# Mutating a minibinder against RodA

The target was rod shape-determining protein RodA from *Woeseia oceani*.

Target sequence: MTALGACGNNDKGQTQEAAPAASSTAPTALPRSTAPQAARLYFIEPTDGATVTSPVRIEFGLDGMDVVPAGTEAPMSGHHHVIIDAELPAFDQPIPADEHHVHFGDGRTVTDLPLAPGEHTLQLLLGDHLHIPHQPPVSSEVITITVE

Starting binder sequence: NIIFAFNRLYNRYSRRVSAREQAELYMMMDEGEREFRRELRRRGLTPEEAEEDEEEFVEFMEEFLRRARRR

All structures and binding changes described here were computational predictions, not experimental observations.

## Asn7Tyr and Asn11Val

Asn7Tyr with Asn11Val was predicted to be very harmful relative to the starting binder. In helix 1, Asn7 had rested against target Ala97 and Asp98 and hydrogen-bonded to the target backbone at Asp98 and His101, while binder Asn11 only grazed that surface. The design had no reliable bound structure. Tyrosine may have been too bulky here, although neither mutation was tested alone.

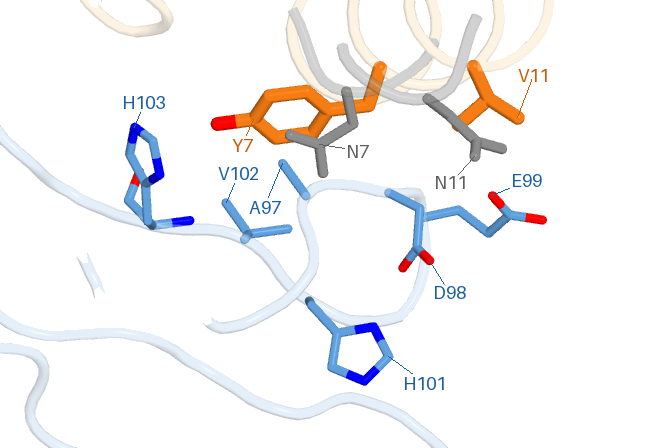
Asn7Tyr and Asn11Val near target Ala97, Asp98 and His101, with old side chains gray, new ones orange and target residues blue. Only one of the repeated predictions is pictured each time, with dashes for its possible hydrogen bonds; the text follows the consensus of the predictions, so the two can differ.

## Asp30Asn and Glu51Met

Pairing Asp30Asn with Glu51Met was also predicted to do serious harm. In helix 2, Asp30 had hydrogen-bonded to target His103 and His131, whereas asparagine kept only the His131 bond and touched target Ala70. In helix 3, methionine gave up Glu51's salt bridge to target Arg108. Either loss could have mattered, and the starting binder remained the current lead.

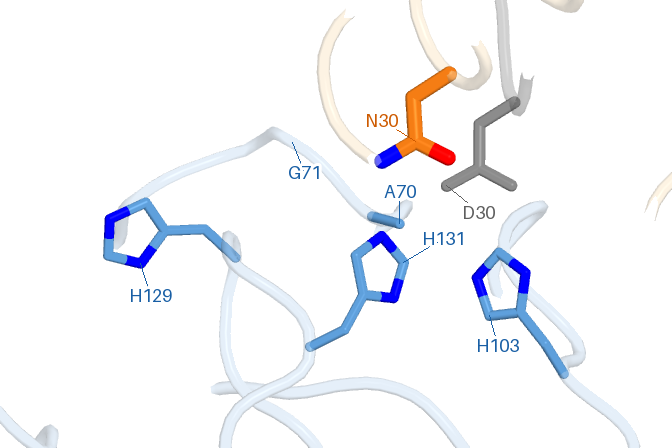
Asp30Asn beside target Ala70, His103 and His131.

## Ala19Asp

On its own, Ala19Asp was predicted to be severely harmful. This helix 2 alanine had sat against target Leu30, and the mutant could not be placed with confidence. A likely reason was the cost of pushing a charged, well-hydrated carboxylate against a hydrophobic side chain.

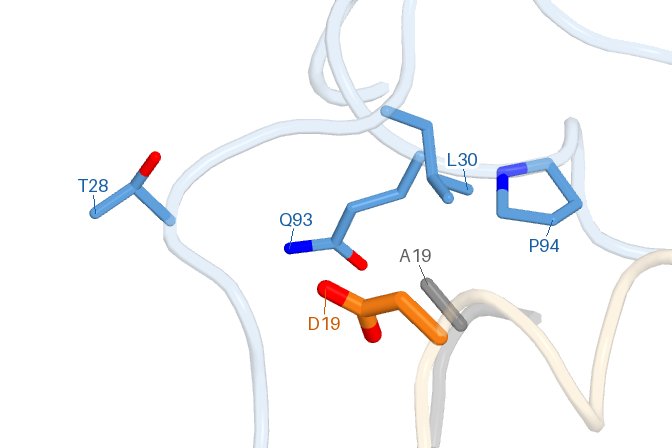
Ala19Asp near target Leu30, Gln93 and Pro94.

## Asn7Gly

Asn7Gly was predicted to be helpful, and this design became the current lead. Glycine lost the asparagine's hydrogen bonds to the target backbone and hardly reached target Ala97 and Asp98, but binder Phe4 gained contacts with target Ile84 and Glu99. Although glycine usually destabilizes a helix, removing the side chain may have let helix 1 settle more snugly. Limited room would also fit the earlier tyrosine result.

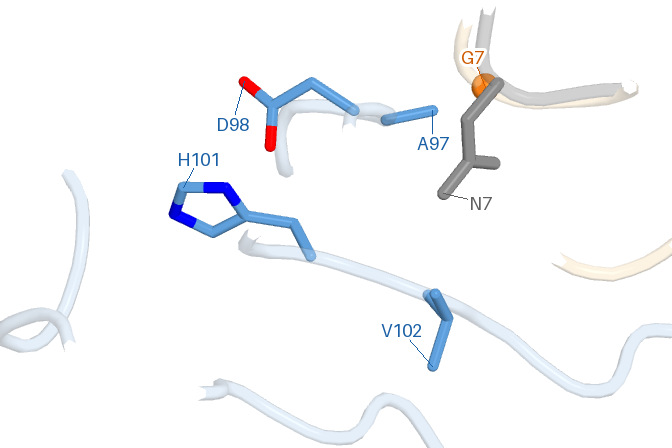
Asn7Gly beside target Ala97, Asp98 and His101.

## Phe4Met and Arg20Ala

The combination of Phe4Met and Arg20Ala was predicted to be harmful and was dropped. Methionine still met target Val102 and Pro114 but lost the ring's contacts with Ile84, Glu99 and Leu113. In helix 2, alanine scarcely reached target Leu30, where the arginine had rested. Both mutations thinned the packing, and new contacts elsewhere on helix 1 apparently did not compensate.

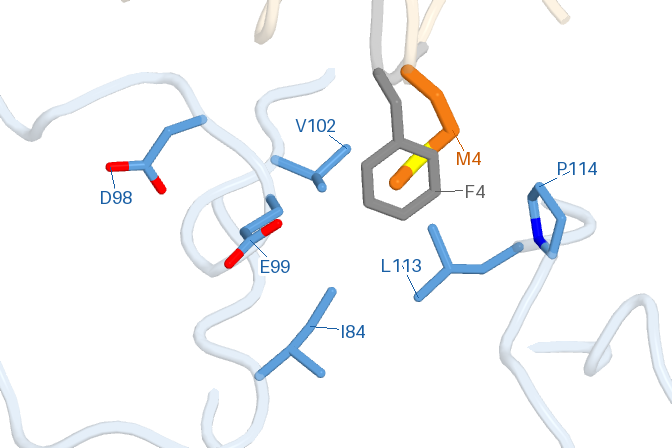
Phe4Met among target Ile84, Val102, Leu113 and Pro114.

## Ala23Leu and Asp30Tyr

For Ala23Leu with Asp30Tyr, the predicted effect was very harmful. Binder Ala23 had touched target Leu130, and binder Asp30 had bonded to target His103 and His131. No convincing complex emerged. Both replacements added bulk to the binding face of helix 2, so crowding at either site was plausible.

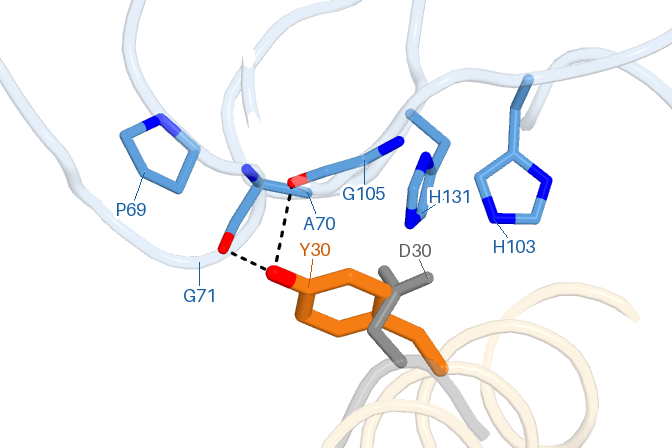
Asp30Tyr near target Ala70, His103 and His131.

## Gln22Lys

Gln22Lys was predicted to be harmless but of no real benefit, so the current lead stayed. Lysine lay against target Pro94 as the helix 2 glutamine had, presumably because both offer a stretch of methylene groups. Nearby, binder Tyr26 lost its packing against target Ile95 and its hydrogen bond to the Pro96 backbone, with little net effect.

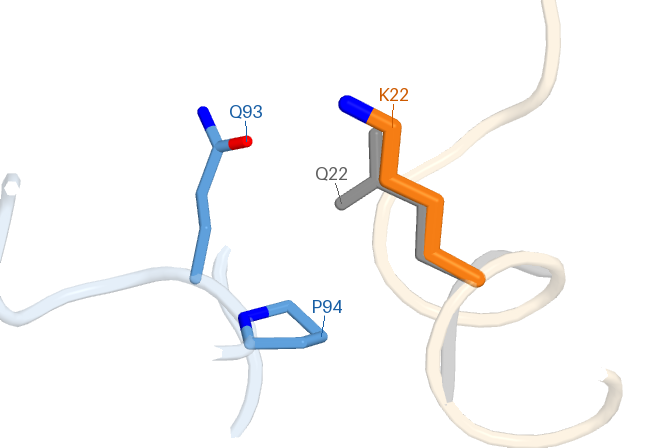
Gln22Lys beside target Gln93 and Pro94.

## Tyr10Phe and Arg37Asn

Together, Tyr10Phe and Arg37Asn were predicted to be strongly harmful. Binder Tyr10 had leaned on target Ala97, and binder Arg37 had been close to the similarly charged target Arg108. Keeping the ring while removing a repulsion looked mild, yet the design had no dependable binding mode. The earlier contacts did not explain this.

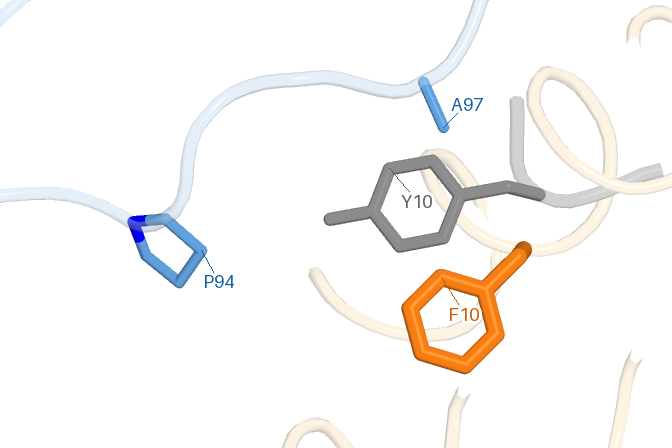
Tyr10Phe near target Pro94 and Ala97.

## Gln22Thr and Tyr26Asn

Gln22Thr plus Tyr26Asn was predicted to be highly harmful. From helix 2, Tyr26 had contacted target Pro94, Ile95, Ala97, His103 and His131 and hydrogen-bonded to the backbone of Ile95 and Pro96. The mutant's placement was uncertain. Asparagine was probably too short to span that site, though replacing binder Gln22 beside target Pro94 may have contributed.

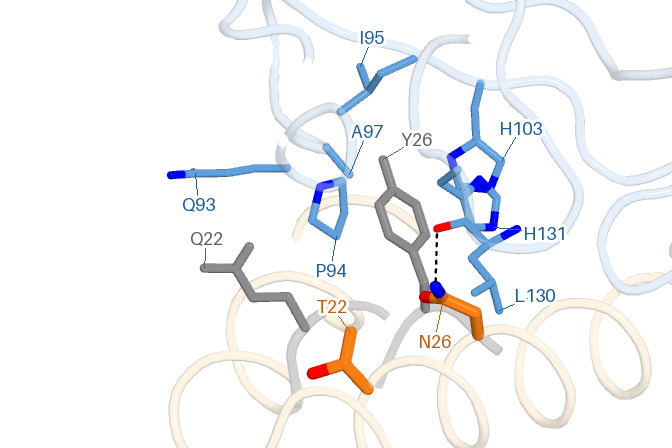
Tyr26Asn and Gln22Thr near target Pro94, Ile95, His103 and His131.

## Gln22His and Arg37Tyr

Considerable harm was predicted for Gln22His with Arg37Tyr. The mutations replaced flexible helix 2 side chains near target Pro94 and Arg108 with rings, and no trustworthy complex remained to show which mattered. Once again, a design that removed the apparent repulsion at binder Arg37 fared poorly.

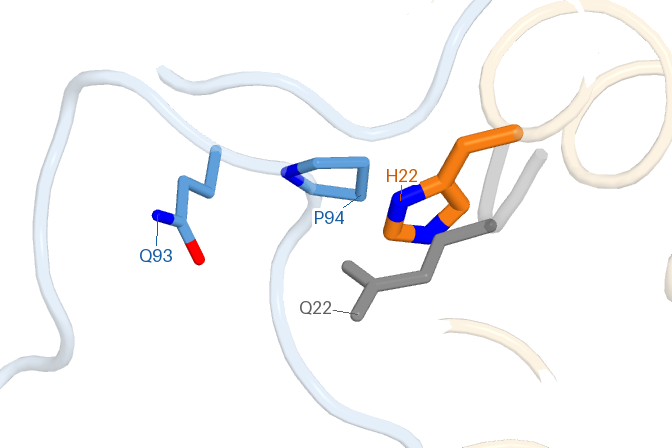
Gln22His beside target Gln93 and Pro94.

## Asn11Asp and Asp30Asn

Asn11Asp with Asp30Asn was predicted to be helpful, and both joined Gly7 in the current lead. This time, binder Asn30 kept the hydrogen bonds to both target His103 and His131. Binder Asp11 packed against target Asp98 despite their shared negative charge, and binder Ile3 gained contact with target Leu113.

Neither mutation could take sole credit. Asparagine's acceptability here suggested that its earlier pairing had suffered from Glu51Met, or from a background that still contained Asn7.

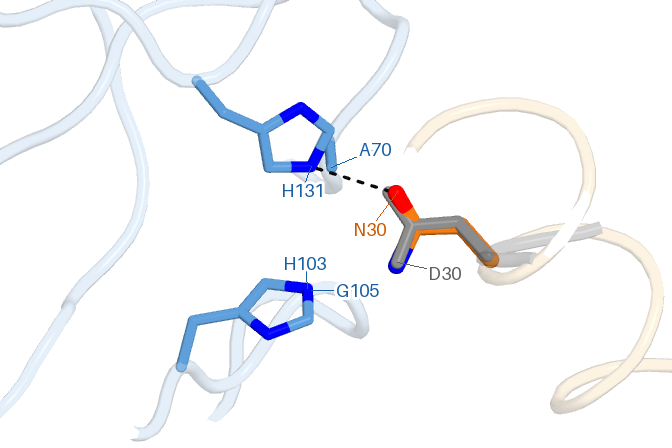
Asp30Asn with target Ala70, His103, Gly105 and His131.

## Tyr10Gln and Tyr26His

Against the updated lead, Tyr10Gln with Tyr26His was predicted to be very harmful. Binder Tyr10 had covered target Pro96 and Ala97, while binder Tyr26 linked that same loop to target His103 and His131. No bound arrangement was credible afterward. Histidine preserved a ring but lacked tyrosine's reach, and glutamine removed the other ring, so both could have loosened the fit.

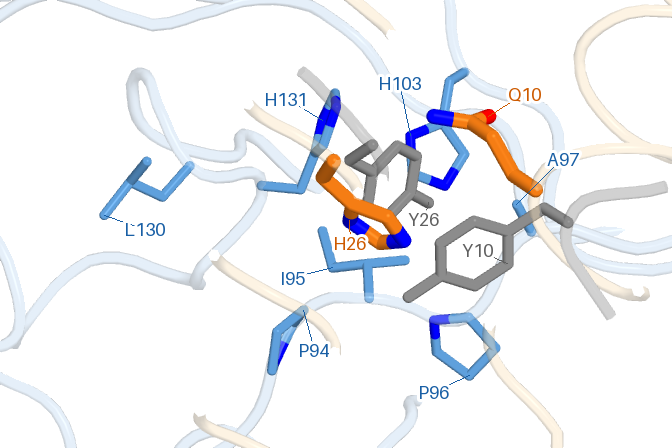
Tyr26His and Tyr10Gln around target Pro94, Ile95, Pro96 and Ala97.

## Phe6Val

The single mutation Phe6Val was predicted to be severely harmful. The helix 1 phenylalanine had lain against target His103, and without it the binder could not be positioned reliably. Valine is shorter and less comfortable in a helix, so lost ring packing, a less stable helix or both could have been responsible.

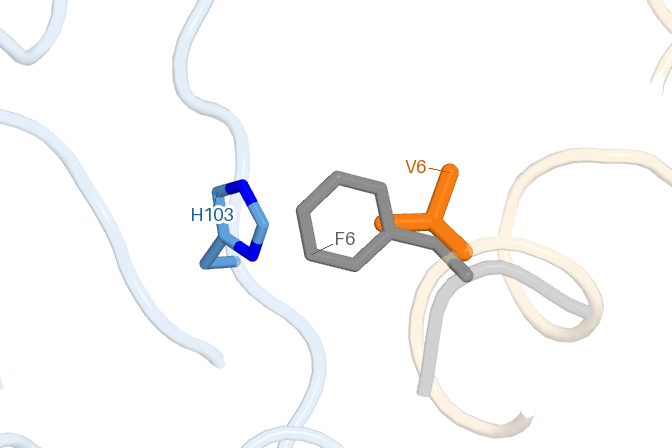
Phe6Val beside target His103.

## Tyr26Ile

Tyr26Ile was predicted to be very harmful as well. Isoleucine still touched target His103 and His131, but lost the packing against Pro94, Ile95 and Ala97 and the backbone hydrogen bonds. This design isolated binder position 26 and suggested that hydrophobic contact with the histidines was insufficient without tyrosine's hold on the target loop.

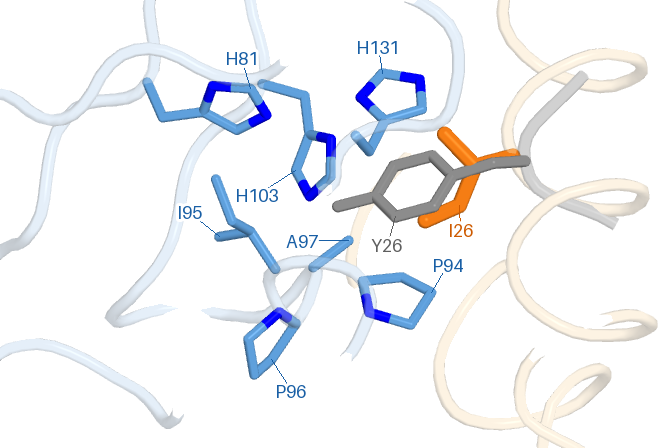
Tyr26Ile among target Pro94, Ile95, Pro96, His103 and His131.

## Ile3Lys and Phe4Trp

The design with Ile3Lys and Phe4Trp was predicted to be strongly harmful, leaving the current lead unchanged. In helix 1, Ile3 had nestled against target Val102, Phe104 and Leu113, while binder Phe4 met target Ile84, Glu99, Val102, Leu113 and Pro114. Where the mutant would sit was unclear. Lysine may have brought an unwelcome charge to this mostly hydrophobic patch, or tryptophan may have been too large for it, but the two effects could not be separated.

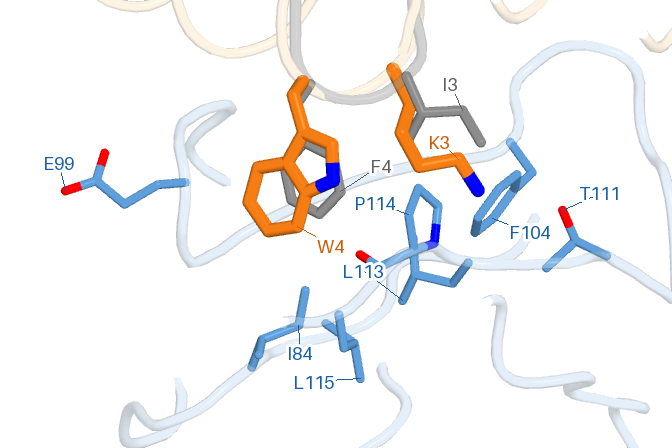
Phe4Trp and Ile3Lys, laid onto the earlier design's pose, near target Ile84, Phe104, Leu113 and Pro114.

## Ile3Phe and Gln22Lys

Ile3Phe combined with Gln22Lys was predicted to be helpful, and both were kept. In helix 1, phenylalanine retained isoleucine's contacts with target Val102 and Phe104 and exchanged Leu113 for Arg108, whose flat, charged end can pair well with a ring. Binder Lys22 stayed against target Pro94 and hydrogen-bonded to Gln93, which binder Ala19 now also touched.

Gln22Lys alone had been neutral, hinting that Phe3 drove the gain. However, that test used an earlier lead and lacked the bond to target Gln93.

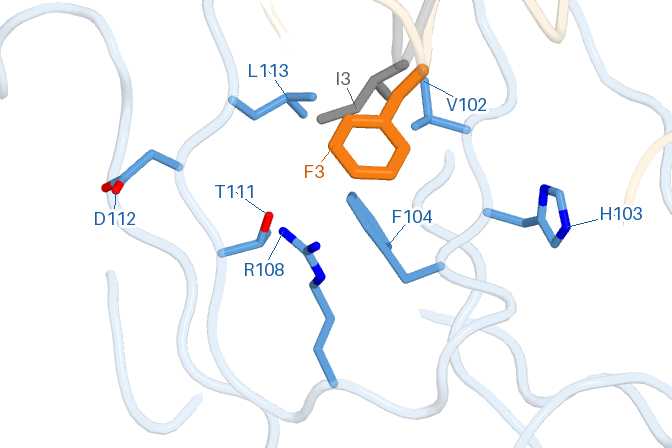
Ile3Phe near target Val102, Phe104, Arg108 and Leu113.

## What the predictions favored

The best design carried Ile3Phe, Asn7Gly, Asn11Asp, Gln22Lys and Asp30Asn. Its interface was modelled with confidence, and it was predicted to bind far better than the starting binder.

Final sequence: NIFFAFGRLYDRYSRRVSAREKAELYMMMNEGEREFRRELRRRGLTPEEAEEDEEEFVEFMEEFLRRARRR

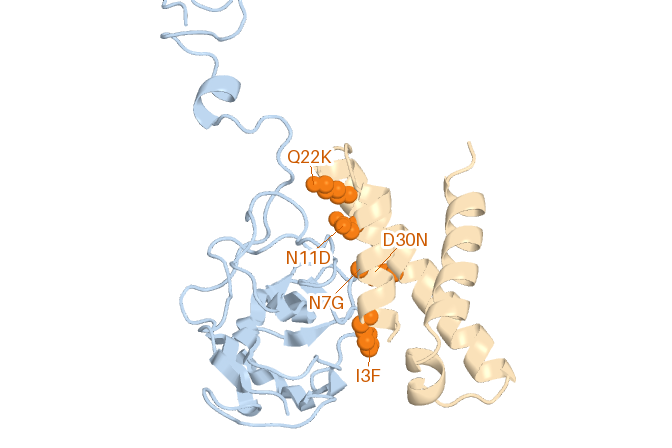
The whole final complex, with the target pale blue, the binder pale orange and side chains that differ from the start as orange spheres.

The predictions favored an interface built around the binder's aromatic residues. Tyr26 connected the target's Pro94–Ala97 loop to His103 and His131, while binder Phe6 also met target His103. Single mutations supported both choices. Paired mutations gave less direct support for binder Phe3 and Phe4 on the hydrophobic patch around target Val102, and for binder Tyr10 against the loop.

Around these rings, the favored binder had glycine at 7, alanines at 19 and 23, and a compact hydrogen-bonding residue at 30, best as asparagine alongside Asp11. Position 22 accepted flexible glutamine or lysine, and Glu51 kept its salt bridge to target Arg108.

The predictions argued against shrinking the aromatic residues, putting a negative charge at binder position 19 and, more tentatively, placing lysine at 3 or adding bulk at 4, 7, 23 or 30. Nearby like charges were not reason enough to mutate a residue, since the best design still had two such pairings, at binder Asp11 and Arg37.